Edits to a minibinder against a dihydrodipicolinate synthase family protein

The target is a dihydrodipicolinate synthase family protein from Bacteroidota.

Target sequence: MELPVQGIIPPMITPLLPDGKLDVQGLSNLIEHMITGGVHGIFALGTNGEGPSLSYGLRKELIQESARIIAKRVPLLVGITDTSEKGCLEIAHAAAQSGADALVLAPPYYMPISQAEMVGYLERLVPKLPLPYLIYNMPSCTKLHLDLATVKKAQELGAIGIKDSSGDMGYLYNLIDTFKNEPDFAIITGTELFLGETIHNGGHGAVAGGANFFPKLYVALYDAARANDNEKISLLREKVLEVYHTIYNIGENSSRFTVGTKCVLSILGICDDTMASPLKAFNGTDKKKMESYVALFNEYH

Starting binder sequence: GEFEKELIRLVKPLRFASFRYRISGKTDEAKKAELQKRYDEAKNFFYGYFAKYGDDSEEDLELLEDLDLLFSYYSSVLN

Structure prediction before any mutation:
Amino acid sequence: MELPVQGIIPPMITPLLPDGKLDVQGLSNLIEHMITGGVHGIFALGTNGEGPSLSYGLRKELIQESARIIAKRVPLLVGITDTSEKGCLEIAHAAAQSGADALVLAPPYYMPISQAEMVGYLERLVPKLPLPYLIYNMPSCTKLHLDLATVKKAQELGAIGIKDSSGDMGYLYNLIDTFKNEPDFAIITGTELFLGETIHNGGHGAVAGGANFFPKLYVALYDAARANDNEKISLLREKVLEVYHTIYNIGENSSRFTVGTKCVLSILGICDDTMASPLKAFNGTDKKKMESYVALFNEYH
Amino acid sequence: GEFEKELIRLVKPLRFASFRYRISGKTDEAKKAELQKRYDEAKNFFYGYFAKYGDDSEEDLELLEDLDLLFSYYSSVLN
Repeated sequence: MELPVQGIIPPMITPLLPDGKLDVQGLSNLIEHMITGGVHGIFALGTNGEGPSLSYGLRKELIQESARIIAKRVPLLVGITDTSEKGCLEIAHAAAQSGADALVLAPPYYMPISQAEMVGYLERLVPKLPLPYLIYNMPSCTKLHLDLATVKKAQELGAIGIKDSSGDMGYLYNLIDTFKNEPDFAIITGTELFLGETIHNGGHGAVAGGANFFPKLYVALYDAARANDNEKISLLREKVLEVYHTIYNIGENSSRFTVGTKCVLSILGICDDTMASPLKAFNGTDKKKMESYVALFNEYH
Repeated sequence: GEFEKELIRLVKPLRFASFRYRISGKTDEAKKAELQKRYDEAKNFFYGYFAKYGDDSEEDLELLEDLDLLFSYYSSVLN
């Protein structure tokens, strides 16, 4: 893995068997699909990976099997966010022992903490981490929107970048400007619709959920943005918007992005659509609707 | 405090030295030597400090356990 971290880094879903155990064959199929599609890295145990819903044992098994299957073809990033410091360290060491390349750390997601408390937490935790790490701004889940001063402190403590899922392009632009003289510090958007703008303004990549099922689409948009090919950017952004208006628009629950992603992968024959509790797969009616939407994207299958 | 600041200062380059040696496929002797140097510096600082100022508090014993695990990991990278 070279610095800065860059490109399309799918937030990989976690393939599960109907009994809730890890689906190793489904995982292998998914990893091959994403790598063949040209992704630049894989992010395991993020929000779309259902990380908070998996037992520590299952998380460790996923990390080990993912590292084995990837076989160093692309960087493996591992989410370590937990409500406890000991939980973070346990998963961080499992990632290091399995041969993962980097860690991704958000604030604790249940009890809200302040910016000052986050800085203090980083000062205690970061010296104990065995791998390089990115910080993850996800205020809708953590109740803490990392301000620029906190991000700068994280960089000073050794963070190799930030993944921003705030949905605030103004904030993302300010991150890019603030760190423009820090060539090894990556600015990564977690908002798929921001991919073109992020790259154009000097950002480094995207953690794009749709790259689980249509990696070629998001890689093509990334390539077009790096080439300043405005016509191609416009066409490919329209395809991403179509994903939002169809695939991401099935269901009423806030979980519909993650559930929908596994649904698409099941339709493509890559893995089953089994969700970890408390989430549930779409019913037959919604799945049939998804089949009609997936057909609109045949060139990206 | 001053201990945390010094530990951060020593382990940051150690973590990156470990990373660089590992991505070389663990075959680059100059990168291995840099990792060994950073490992020794951080390890000697921590255990020297803990031998002089550490006590039996739950906080100090937890810190020792966490850093023992970390240094064990870096030792395994060197071997």

All structures and binding outcomes here are computed rather than measured.

1. Q: Binder Leu67 grazes target Pro127 and Lys128, while Leu70, also in helix 3, rests against target Lys128 and Pro130. With proline in place of Leu67 and lysine in place of Leu70, is the binder predicted to be better?
A: No, it is predicted to be far worse, with no reliable bound structure. Proline may distort the helix and lysine may repel target Lys128, but the effects cannot be separated. The starting binder remains the parent sequence.

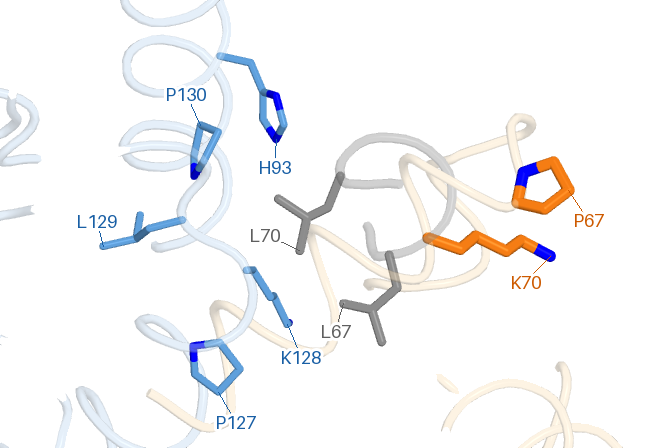
Proline in place of Leu67 and lysine in place of Leu70, overlaid on the earlier pose near target Pro127, Lys128 and Pro130, with old side chains gray, new ones orange and target residues blue. These views use one predicted model apiece and draw its polar contacts as dashes; the text counts only contacts that most of the models share.

2. Q: In helix 1, binder Arg15 hydrogen-bonds to target Val126's backbone and touches Pro130 and Leu131. Binder Asp66, in helix 3, forms salt bridges with target Lys86 and Lys128. Would valine in place of Arg15 and leucine in place of Asp66 strengthen binding?
A: No, predicted binding weakens greatly, and the binder's placement is uncertain. Leucine cannot form salt bridges, a plausible cost, though this pair alone cannot establish that.

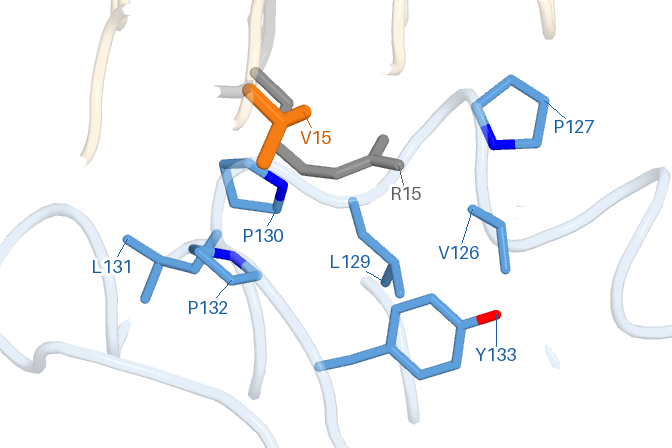
Valine in place of Arg15, near target Val126, Pro130 and Leu131.

3. Q: Binder Glu62 and Tyr74, in helix 3, only brush the target, the former at Lys86 and the latter at Leu129 and Pro130. Is glutamine in place of Glu62, with leucine in place of Tyr74, neutral for binding?
A: No, the pair is predicted to be highly detrimental. No dependable complex emerges, and the faint original contacts do not explain the loss.

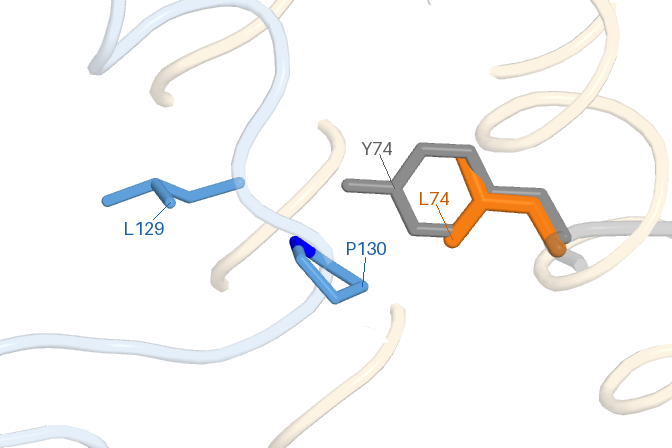
Leucine in place of Tyr74, near target Leu129 and Pro130.

4. Q: What would you expect from arginine in place of binder Leu67, which lightly touches target Pro127 and Lys128?
A: Expect much weaker binding. The binder cannot be placed reliably, so the reason is an inference: a positive side chain probably sits poorly beside the target's positive Lys128.

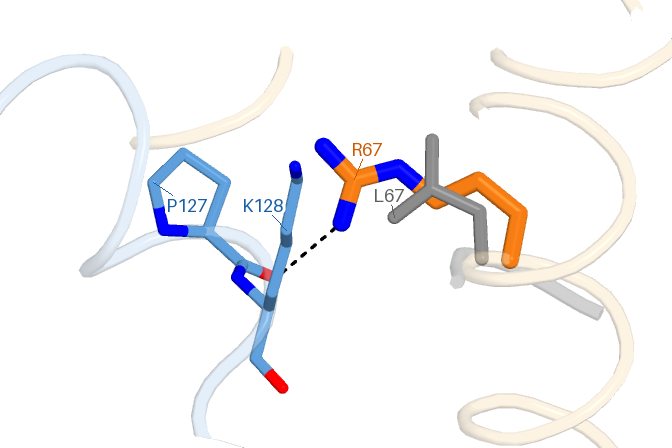
Arginine in place of Leu67, near target Pro127 and Lys128.

5. Q: Binder Arg22, in helix 1, hydrogen-bonds to target Ala100's backbone near the like-charged Lys72. Binder Leu67 skims target Pro127 and Lys128. Do isoleucine in place of Arg22 and lysine in place of Leu67 hold the target more firmly than the parent sequence does?
A: No, far less firmly in the prediction, with no trustworthy pose. Lysine may repeat the charge problem of step 4, and isoleucine's side chain cannot hydrogen-bond. Either could contribute.

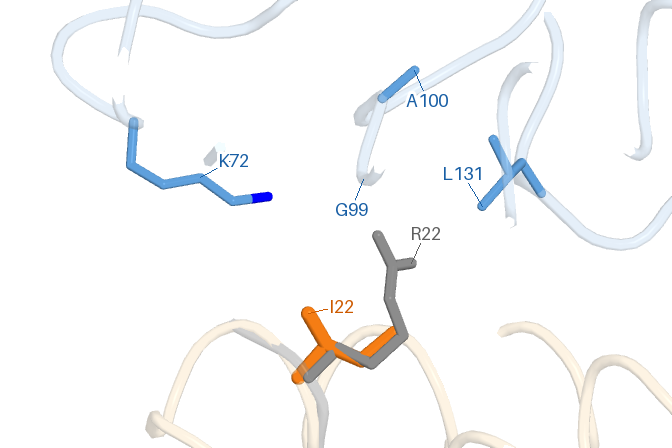
Isoleucine in place of Arg22, overlaid on the earlier pose near target Lys72 and Ala100.

6. Q: Binder Arg15 meets target Val126, Pro130 and Leu131, and binder Leu70 lies against target Lys128 and Pro130. Is a variant with isoleucine in place of Arg15 and glutamate in place of Leu70 predicted to bind better?
A: No, it is predicted to be far worse, and its contacts are uncertain. Putting a charge into Leu70's nonpolar contact may be costly, but neither edit is isolated.

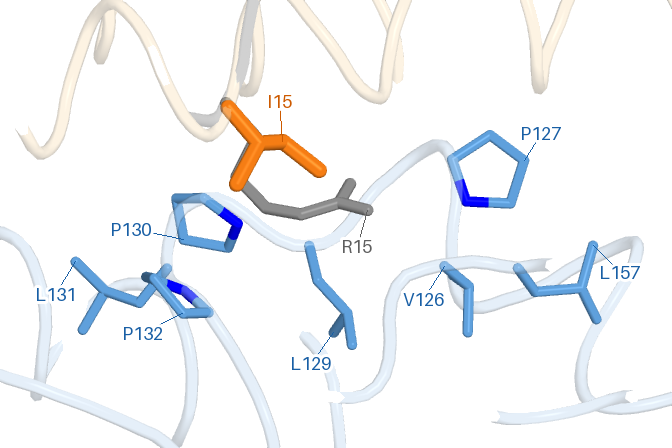
Isoleucine in place of Arg15, overlaid on the earlier pose near target Val126, Pro130 and Leu131.

7. Q: If the binder carried only valine in place of Arg15, which contacts target Val126, Pro130 and Leu131, would binding get stronger?
A: Yes, predicted binding strengthens, and this becomes the parent sequence. Val15 gives up the hydrogen bond and nestles against target Leu131 and Pro132, a nonpolar patch that seems to suit a compact hydrophobic residue. This points to leucine in place of binder Asp66 as the damaging edit in step 2.

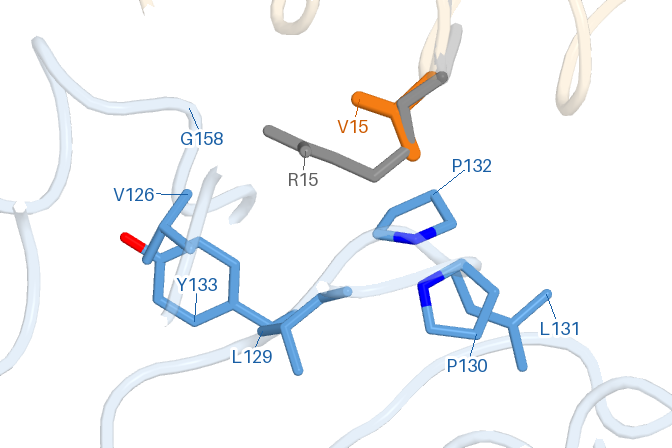
Valine in place of Arg15, near target Val126, Leu131 and Pro132.

8. Q: Binder Leu7, in helix 1, touches target Pro127, and binder Tyr73, in helix 3, covers target Ala96 and Pro130. Are tyrosine in place of Leu7 and threonine in place of Tyr73 neutral together?
A: No, they are computed to be very detrimental, leaving no credible bound arrangement. Threonine may be too short to replace the aromatic ring, or the new tyrosine may crowd its surroundings.

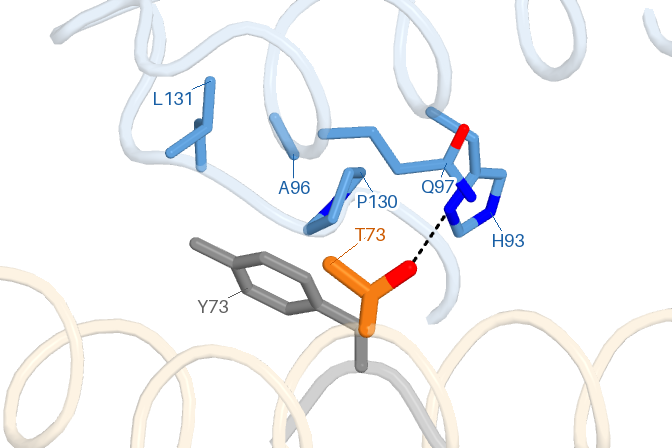
Threonine in place of Tyr73, near target Ala96 and Pro130.

9. Q: Binder Ile23, in helix 1, scarcely reaches target Met1. What would you expect with methionine in place of Ile23?
A: Expect stronger binding, probably. Met23 settles against target Met1, likely because its longer, flexible, nonpolar side chain spans the gap. The edit joins Val15 in the parent sequence.

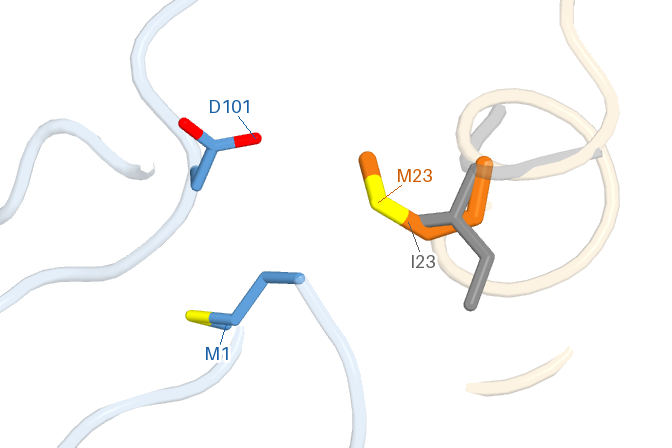
Methionine in place of Ile23, near target Met1 and Asp101.

10. Q: In helix 1, binder Val15 contacts target Leu131 and Pro132, and binder Phe19 contacts target Met1, Leu3 and Pro132. Do glutamate in place of Val15 and leucine in place of Phe19 leave the target bound more firmly?
A: No, less firmly, as modelled. Glu15 keeps valine's partners, but Leu19 retains only Pro132. Elsewhere, binder Phe16 shifts its contacts, Arg22 gains a hydrogen bond to the target backbone and Lys12 loses one. Both the charge on a nonpolar patch and the missing ring could matter.

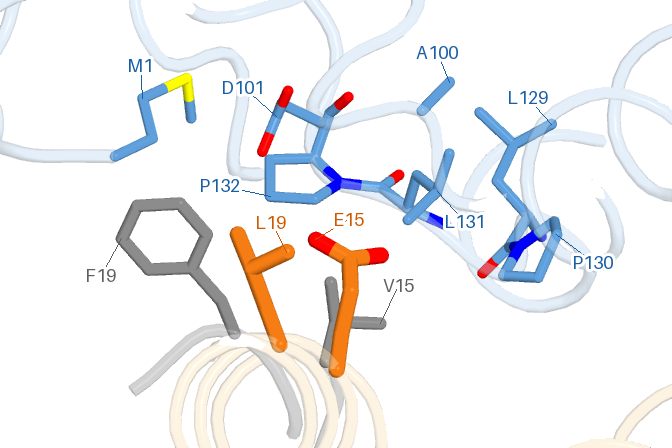
Glutamate in place of Val15 and leucine in place of Phe19, near target Met1, Leu131 and Pro132.

11. Q: Binder Leu63, in helix 3, makes only glancing contact with target Lys128. Is phenylalanine in place of Leu63 predicted to give a better binder?
A: No, it is predicted to be far worse. Phe63 makes fuller contact with target Lys128, so the contacts do not explain the result.

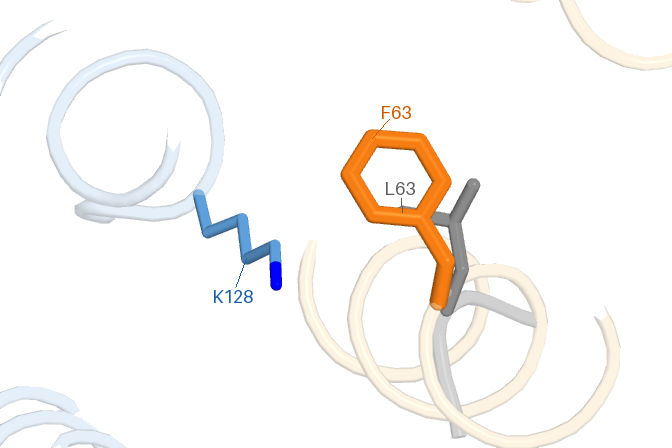
Phenylalanine in place of Leu63, near target Lys128.

12. Q: Binder Ile8, in helix 1, sits against target Glu123, Pro127 and Leu157. Would tyrosine in place of Ile8 strengthen binding?
A: No, predicted binding weakens sharply. Tyr8 hydrogen-bonds to the backbone of target Leu157 and Gly158 but loses Glu123, and binder Leu7 leaves target Pro127. The larger ring may fit poorly despite its new bonds.

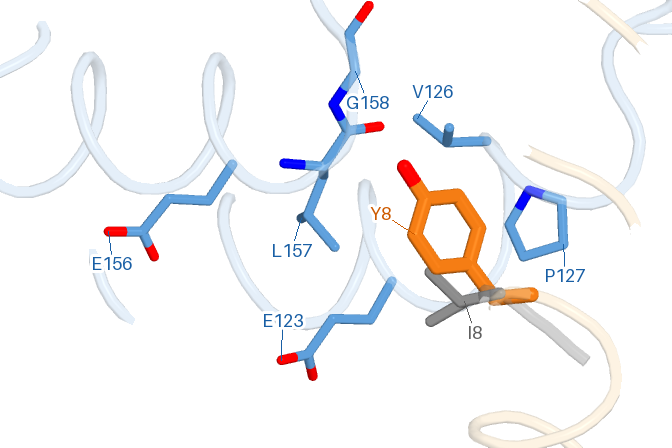
Tyrosine in place of Ile8, near target Glu123, Pro127, Leu157 and Gly158.

13. Q: Binder Val11, in helix 1, touches target Pro127, and binder Leu67 now leans on target Lys128. Is glycine in place of Val11, with tyrosine in place of Leu67, neutral?
A: No, the pair is predicted to be beneficial, and both edits enter the parent sequence. Tyr67 stays against target Lys128, while Gly11 makes no lasting contact. Binder Leu7 again leaves target Pro127, so that loss alone is unlikely to explain step 12. An uncharged ring may suit lysine's hydrocarbon stem, but neither edit can be credited separately.

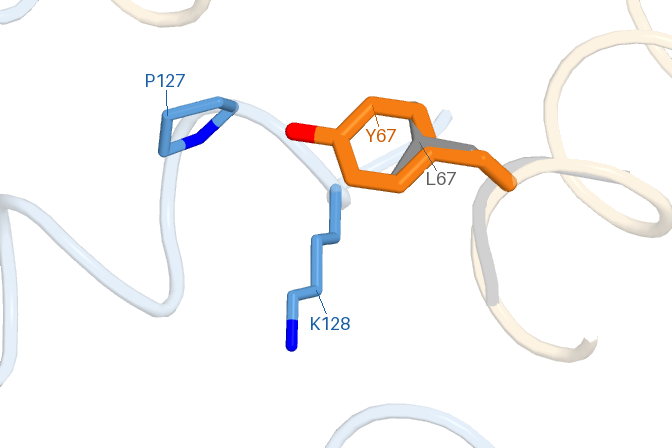
Tyrosine in place of Leu67, near target Pro127 and Lys128.

14. Q: Binder Leu70 now fits against target His93, Lys128 and Pro130. What would you expect with alanine in place of Leu70?
A: Expect far weaker binding. Ala70 hardly reaches target His93 and Lys128 and loses Pro130, probably leaving a hollow. Binder Tyr67 gains contact with target Pro127, and binder Tyr74 hydrogen-bonds to target Leu129's backbone, apparently without compensating.

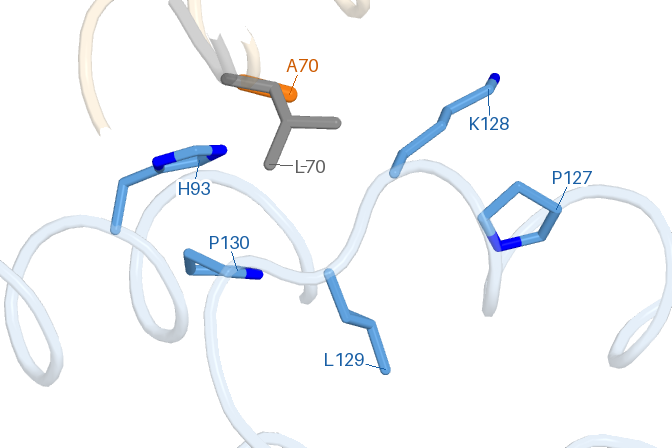
Alanine in place of Leu70, near target His93, Lys128 and Pro130.

15. Q: Binder Asp66 pairs with target Lys86 and Lys128, touches Leu89 and lies near the like-charged Glu85. Does glutamate in place of Asp66 hold the target more firmly?
A: No, the predicted hold is about the same, so the parent sequence stands. Glu66 keeps the salt bridge to target Lys128, while target Lys86 pairs with binder Glu62 instead of positions 65 and 66. Keeping the negative charge seems to matter more than side-chain length.

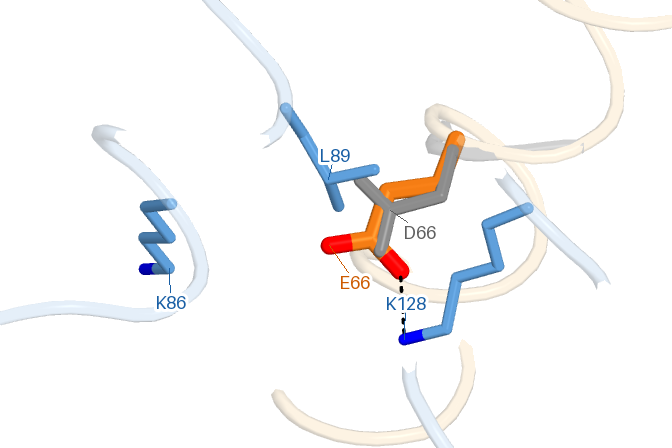
Glutamate in place of Asp66, near target Lys86, Leu89 and Lys128.

The best design is that of step 13, which carries Gly11, Val15, Met23 and Tyr67 and is predicted to bind far better than the start, with a confidently modelled interface.

Final sequence: GEFEKELIRLGKPLVFASFRYRMSGKTDEAKKAELQKRYDEAKNFFYGYFAKYGDDSEEDLELLEDYDLLFSYYSSVLN

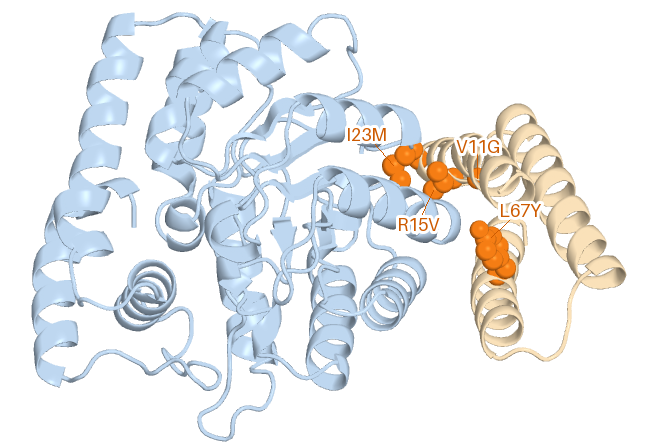
The final complex, with the target pale blue, the binder pale orange and side chains that differ from the start as orange spheres.

In binder helix 1, the predictions favor nonpolar side chains: Ile8 against target Glu123 and Pro127, compact Val15 against Leu131, aromatic Phe16 and Phe19 against Ile160 and Pro132 respectively, and long Met23 against Met1. Binder Lys12 adds a hydrogen bond to target Glu156's backbone.

In helix 3, they favor an acidic residue at 66 facing the target's lysines and a hydrophobic residue of leucine's size at 70. Binder Leu69 and Tyr73 cover target His93, Ala96 and Pro130, and binder Tyr67 is favored together with Gly11. They argue against positive charge at binder position 67, leucine at 66, alanine at 70, and the aromatic rings tried at 8 and 63.